Antibody variants against a ParE toxin

The target is the ParE toxin of the parDE type II toxin-antitoxin system from Maricaulis.

Target sequence: MFQLVLTRPALDDLDHIARYIYTETGSIAAAQGFLEKLLARSRSMAASPFELGRPREELGPGIRSSVVGNYLIMTRYQGDVLLVLRYVEGHRALAHLLDEPPDP

Starting antibody Fv, numbered sequentially along each chain: VH: EVQLLESGGGLEQPGGSLRLSCVVSGFTFSNYGMNWVRQAPGKGLEWVAIITPTGSKIYHADSVKGRFTISRDDSKNTLFLQMNNLRAEDTAVYYCTTQMNLDDYPTLAFWGQGTLVTVSS VL: DIVMTQSPLSLPVSPGEPASISCRSTQSLLHYDTNQLDWYLQKPGQSPQLLIYLASNRYSGVPDRFSGSGSGTYFTLKISRVEAEDFGVYYCVQLLQAPLTFGQGTKLEIK

Backbone model:
């Protein structure tokens, strides 16, 4: 229903999450498995005909979040596109996440 | 407190038109999807149409496609249903309902009182 | 379109007795790890009201005698002890895809 698009920061987040999990577990399979879980959730959100996620208007217009385990998928819906802004651990301070300028 | 107030129902002849309105208060209207659901007398619930929060997607039931048009005006916190070429089978109570995301997924959490549309000759 | 089938369509019950209503879908309602199936009660002369969302979560203010269970294509709403205010018509609905589709309704009525 929507085209899934990951921003550069979201792609960087995935890379950092994978490295973190590998560092903590010593397992490439665990890191890959969790990345696949985040990506599978992202693809399933795009396949929905509806706009998913909790509104996060305090973080900016159109911002939503969806929960996967201890992580949040931060998104914005724009026309036929589901834009993934960030993948973040859920207890990080979200206000700092959006201080970085988005890539054009 | 969330309130949904439908209006615009009434008696109409087949082939006629009506415009339903639903004024919403008690939450940020633009954050939520909106639906029309109808119930013919003595019958079950039938979904009619949905418009997503950003207006990115609009869906209509096949039974009303081409005749009814859902729309929203976020500046007035108002949902509309333009009903053209009315038929007797469109006779129903029409409910406005919010698509509220609970645990990140849509749910029809708040419903208006409904407005009656009667189509008869 | 996803077809939702409720059973039974009429359920006579005495107050204080348990009640069980089933809902079956023609396709899995599981989206990622969450079933997109809600339950509503419509009391006579009233608008529908949300009871259970996402198969098993009680909405705010819903008494704990209501419970939802099931996954995939088969779901159950249970009332452990029916109260006078529980009579009315119960609907399941899938919100996985448009068109949104309701079950036919189950009328819970005094035996």
């Amino acid at each position: 229903m929507f085209q899934l698009v990951l921003t550069r920061p979201a792609l960087d987040d995935l890379d950092h999450i994978a490295r973190y999990i590998y560092t903590e577990t010593g397992s490439i399979a665990a890191a890959q498995g969790f990345l696949e879980k985040l990506l599978a959730r992202s693809r399933s959100m795009a396949a929905s005909p509806f706009e998913l996620g909790r509104p996060r208007e305090e973080l900016g217009p159109g911002i939503r979040s969806s929960v996967v385990g201890n992580y949040l998928i931060m998104t914005r819906y724009q026309g036929d596109v589901l834009l993934v802004l960030r993948y973040v651990e859920g207890h990080r301070a979200l206000a700092h996440l959006l201080d970085e300028p988005p890539d054009p | 407190e969330v309130q949904l107030l439908e209006s615009g129902g009434g008696l109409e002849q087949p082939g006629g038109s009506l415009r339903l309105s639903c004024v919403v208060s008690g939450f940020t209207f633009s954050n939520y999807g909106m639906n029309w659901v109808r119930q013919a007398p003595g019958k079950g619930l039938e979904w009619v149409a949905i418009i997503t929060p950003t207006g990115s997607k609009i869906y209509h039931a096949d039974s009303v496609k081409g005749r009814f048009t859902i729309s929203r005006d976020d500046s007035k916190n108002t949902l509309f249903l333009q009903m053209n070429n009315l038929r007797a089978e469109d006779t129903a109570v029409y409910y406005c309902t919010t698509q509220m995301n609970l645990d990140d997924y849509p749910t029809l959490a708040f419903w208006g009182q409904g407005t009656l549309v009667t189509v008869s000759s | 379109d996803i077809v939702m089938t409720q059973s039974p369509l009429s359920l006579p019950v005495s107050p204080g007795e348990p009640a069980s209503i089933s809902c079956r879908s023609t396709q899995s309602l599981l989206h990622y790890d969450t079933n997109q199936l809600d339950w509503y009660l419509q009391k006579p002369g009233q608008s529908p009201q949300l009871l259970i969302y996402l198969a098993s979560n009680r909405y705010s203010g819903v008494p704990d005698r209501f419970s939802g269970s099931g996954s995939g294509t088969y779901f159950t709403l249970k009332i452990s002890r029916v109260e006078a205010e529980d009579f009315g018509v119960y609907y399941c609905v899938q919100l996985l895809q448009a068109p949104l589709t309701f079950g036919q309704g189950t009328k819970l009525e005094i035996k």

All structures and outcomes here are computed predictions, not laboratory measurements.

The first variant changes heavy-chain T to I at position 54 and S to G at position 56. Both original residues hydrogen-bond to target E51. How does its affinity compare with that of the reference, the best design so far?

Prediction: It falls short. Neither new residue keeps a steady contact, and heavy-chain T52 also loses its bond to E51. Removing hydroxyls around this carboxylate probably costs binding.

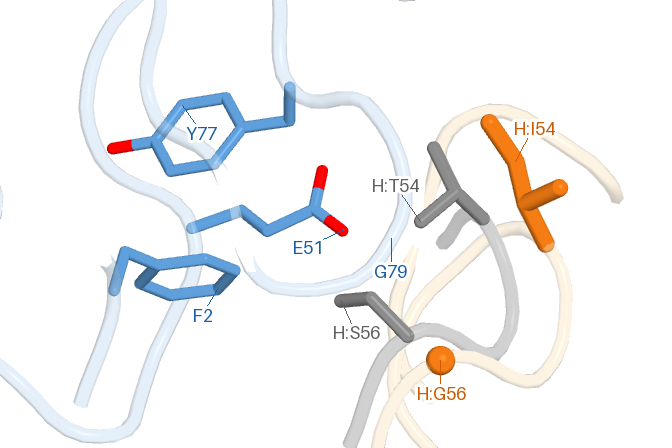
Heavy-chain T to I at 54 and S to G at 56 near target E51 and G79, with old side chains gray, new ones orange and target residues blue. In every panel, a dashed line is a polar contact in that particular model; some don't hold up in repeat predictions, and the text doesn't count them.

Heavy-chain N101 hydrogen-bonds to the backbone of target E51 and G53. Would N to H at position 101 improve binding?

Prediction: No, it is a lateral change. Histidine keeps the E51 bond and reaches target L52, P55 and R64, but heavy-chain D104 and P106 lose some packing. The gains and losses may cancel.

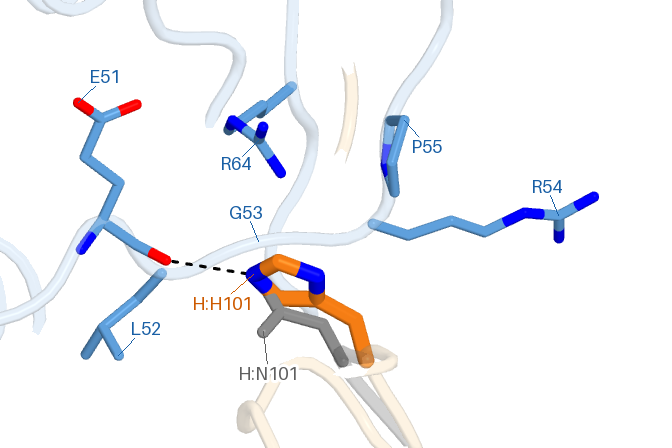
Heavy-chain N to H at 101, with target E51, G53 and R64.

Say we combine heavy-chain P to A at position 53 with D to T at position 104. The proline rests against target E51, while the aspartate forms a salt bridge with target R41 and touches G53, S66 and V67. Gain, loss or no real change?

Prediction: Gain, and this becomes the reference. The A53 backbone bonds to target E51, plausibly because alanine has the amide hydrogen that proline lacks. T104 bonds to target R41 and S66 and lies against L52. Either replacement could be responsible.

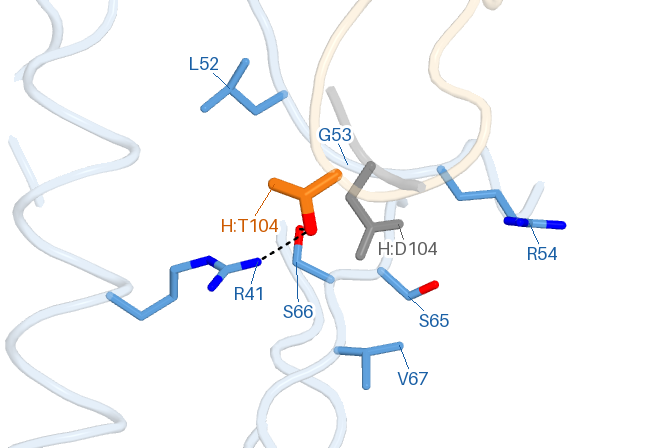
Heavy-chain D to T at 104, with target R41, L52, G53 and S66.

Heavy-chain N31 touches target P55 and hydrogen-bonds to E57 and, through its backbone, R64. What is the verdict on N to R at position 31?

Prediction: Unfavorable, with weaker binding. Despite its opposite charge, arginine merely rests against target E57, and heavy-chain T28 loses its own bond to that residue. The long side chain may not fit.

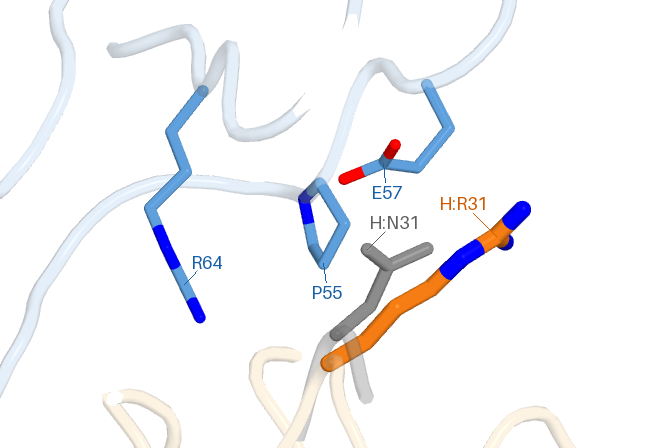
Heavy-chain N to R at 31, with target P55, E57 and R64.

How does heavy-chain N to H at position 31, replacing the same partner of target E57, compare with the reference?

Prediction: It falls far short. Histidine does bond to E57, but heavy-chain T28 again lets go. Bulk may disturb this loop, though the contacts do not explain why the loss is so large.

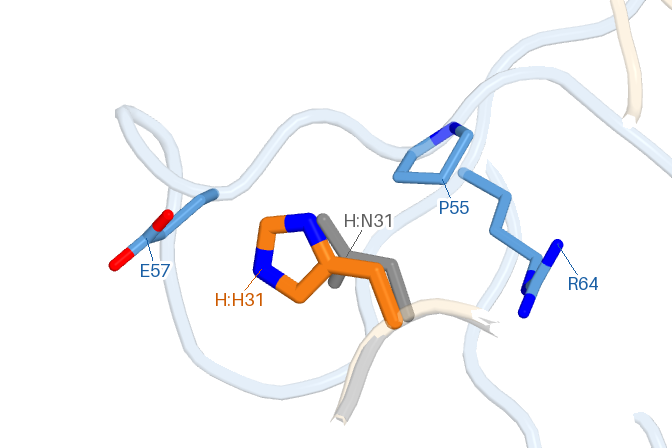
Heavy-chain N to H at 31, with target P55, E57 and R64.

Heavy-chain Q99 only grazes target F50 in the reference. Would Q to F at position 99 improve binding?

Prediction: Yes, and this variant is the new reference. The ring settles against F50, probably a better match for that aromatic surface than a polar amide. Heavy-chain N101 gains a bond to target R64, while T104 loses its bond to R41.

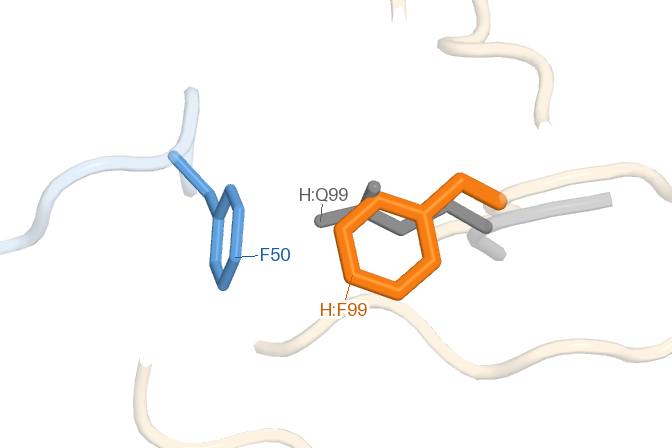
Heavy-chain Q to F at 99, with target F50.

Say we make heavy-chain N to S at position 31, where asparagine meets target P55, E57 and R64. Gain, loss or no real change?

Prediction: No real change, so N31 stays. Serine preserves all these contacts, suggesting that a compact hydrogen-bond donor suffices.

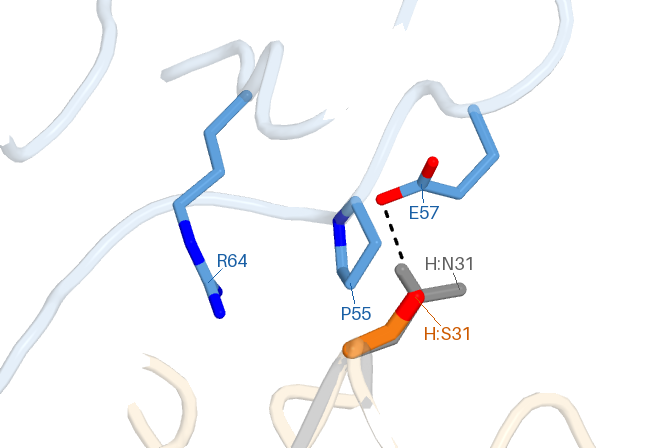
Heavy-chain N to S at 31, with target P55, E57 and R64.

Heavy-chain A53 and D103 use their backbones to bond with target E51 and R54, respectively. What is the verdict on A to V at position 53 with D to S at position 103?

Prediction: Strongly unfavorable for binding. V53 keeps its backbone bond, but the heavy-chain T54 and S56 side chains lose theirs to E51, and S103 hardly meets the target. Valine may crowd its loop, although either replacement could carry the cost.

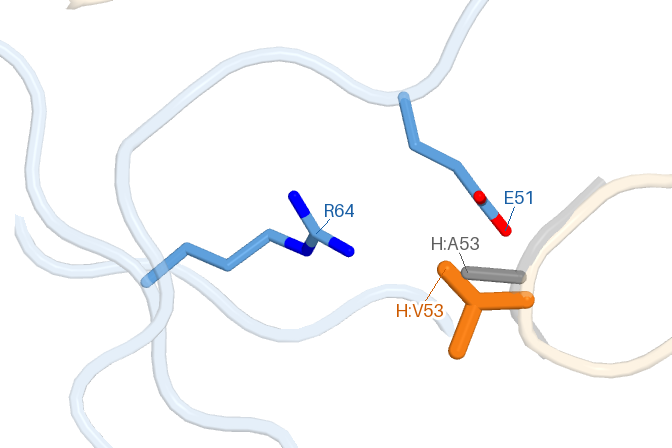
Heavy-chain A to V at 53, with target E51 and R64.

Light-chain L100 lies against target F50. How does L to Y at position 100 compare with the reference in affinity?

Prediction: It is far weaker. Tyrosine still touches F50, but heavy-chain T52 and T54 lose hydrogen bonds to target E51. The larger ring may shift the antibody away from its best fit.

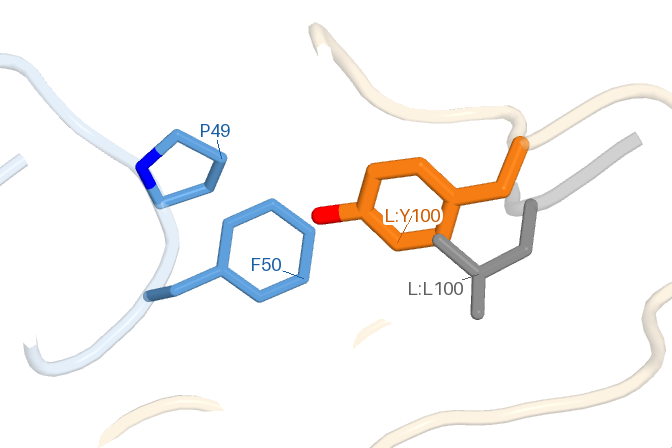
Light-chain L to Y at 100, with target P49 and F50.

Heavy-chain F99 also lies against target F50. Would F to K at position 99 improve binding?

Prediction: No, it is a major setback. No reliable bound arrangement emerges, so the new contacts are uncertain. Burying a charge beside F50 is a likely cause.

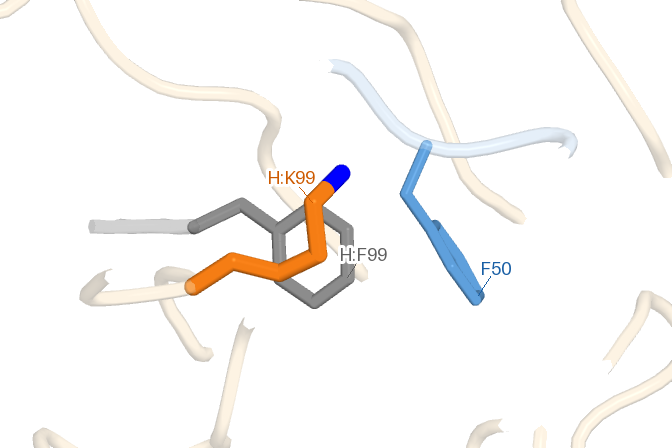
Heavy-chain F to K at 99, with target F50.

Say we pair heavy-chain T to D at position 104 with light-chain H to F at position 31. The threonine contacts target L52 and G53, and the histidine bonds to the backbone of target S44. Gain, loss or no real change?

Prediction: Loss. D104 recovers contacts with target S66 and V67 but not the R41 salt bridge. F31 touches target S44 and S48 but cannot donate histidine's hydrogen bond. Heavy-chain T52 and S56 also release target E51. These lost bonds may matter, but neither replacement can be singled out.

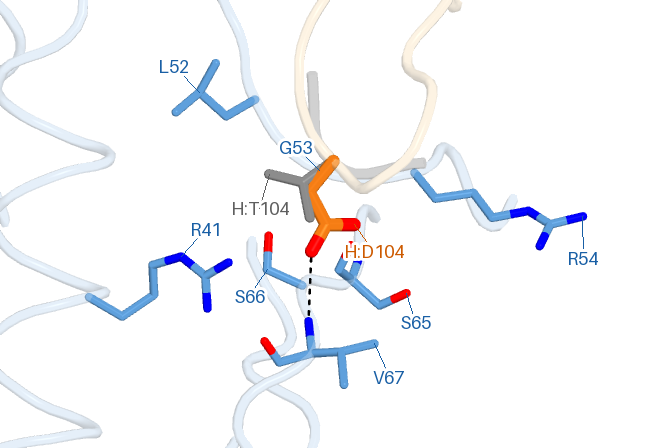
Heavy-chain T to D at 104, with target R41, L52, S66 and V67.

Heavy-chain T54 holds target E51 through both backbone and side chain. What is the verdict on T to N at position 54?

Prediction: Unfavorable, with weaker binding. Only its backbone bond survives, and heavy-chain T52 and S56 lose their bonds to E51. Polarity alone seems insufficient without threonine's well-placed hydroxyl.

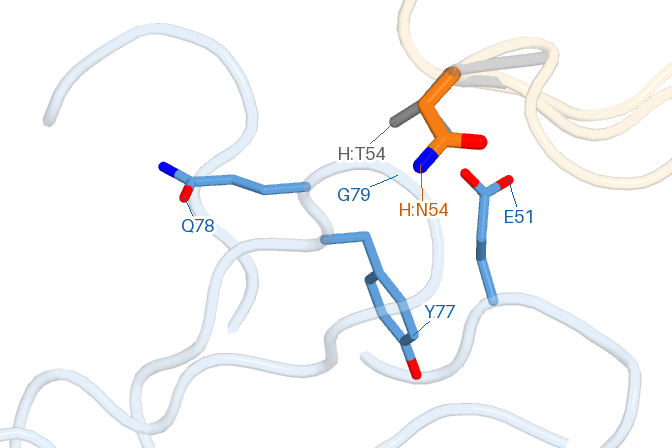
Heavy-chain T to N at 54, with target E51, Y77 and G79.

Heavy-chain T28 rests against target E57 and hydrogen-bonds to it. How does T to S at position 28 compare in affinity?

Prediction: It matches the reference closely, and T28 stays. Serine keeps the bond without the packing, so the hydroxyl probably matters more than the methyl.

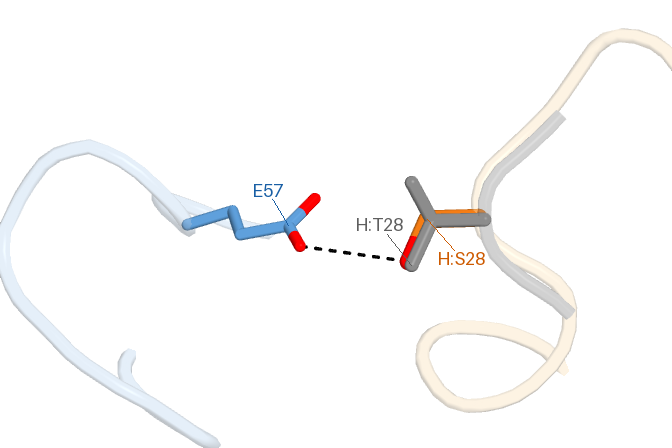
Heavy-chain T to S at 28, with target E57.

Heavy-chain D103 has a backbone bond to target R54, and light-chain Y32 lies against target R41 and S44. Would D to L at heavy-chain position 103 with Y to D at light-chain position 32 improve binding?

Prediction: No, it is a setback. D32 gains a salt bridge with R41 and a bond to S44, but L103 loses the R54 bond, and heavy-chain T52 and S56 release target E51. The losses apparently outweigh the gains, whichever replacement causes them.

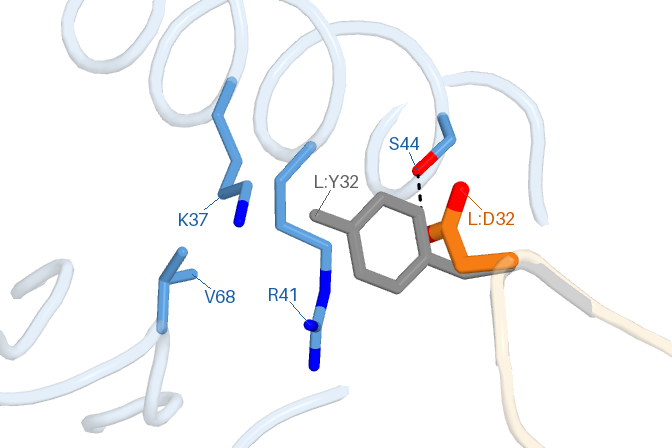
Light-chain Y to D at 32, with target K37, R41 and S44.

Say we combine heavy-chain L to A at position 102 with Y to I at position 105. The leucine's backbone bonds to target R54, while the tyrosine bonds to target R41 and touches L52. Gain, loss or no real change?

Prediction: A large loss. A102 only brushes the target, I105 has no lasting contact, and heavy-chain N101 and T104 lose bonds to the target backbone. Trimming these side chains together probably unseats CDR-H3.

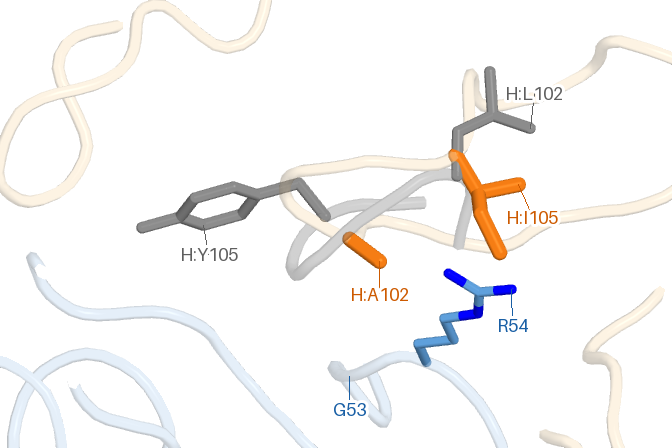
Heavy-chain L to A at 102 and Y to I at 105 near target G53 and R54, with the old binder overlaid on the new pose.

The best design overall carries heavy-chain P to A at position 53, Q to F at position 99 and D to T at position 104. It is predicted to bind far better than the start, with a confidently modelled interface.

Final sequence: VH: EVQLLESGGGLEQPGGSLRLSCVVSGFTFSNYGMNWVRQAPGKGLEWVAIITATGSKIYHADSVKGRFTISRDDSKNTLFLQMNNLRAEDTAVYYCTTFMNLDTYPTLAFWGQGTLVTVSS VL: DIVMTQSPLSLPVSPGEPASISCRSTQSLLHYDTNQLDWYLQKPGQSPQLLIYLASNRYSGVPDRFSGSGSGTYFTLKISRVEAEDFGVYYCVQLLQAPLTFGQGTKLEIK

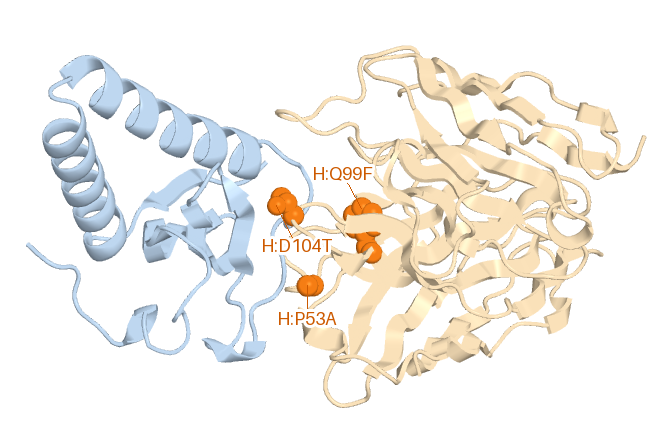
The final complex, with the target pale blue, the binder pale orange and side chains that differ from the start as orange spheres.

The predictions favor a binder that grips the target loop from P49 to P55. Target F50 wants nonpolar neighbors: phenylalanine at heavy-chain 99 and leucine at light-chain 100, alongside heavy-chain I50 and Y59. Target E51 wants hydroxyls at heavy-chain 52, 54 and 56, with the A53 backbone adding support. Target E57 suits small polar residues at heavy-chain 28 and 31. Heavy-chain 101 to 105 follow target E51 to R54, largely through backbone bonds, with T104 and Y105 covering L52.

The predictions argue against lysine at heavy-chain 99, bulk at heavy-chain 31 or light-chain 100, and trimming heavy-chain 102 and 105 together. Loosened bonds to target E51 recur in variants predicted to bind more weakly, even when a new salt bridge forms elsewhere.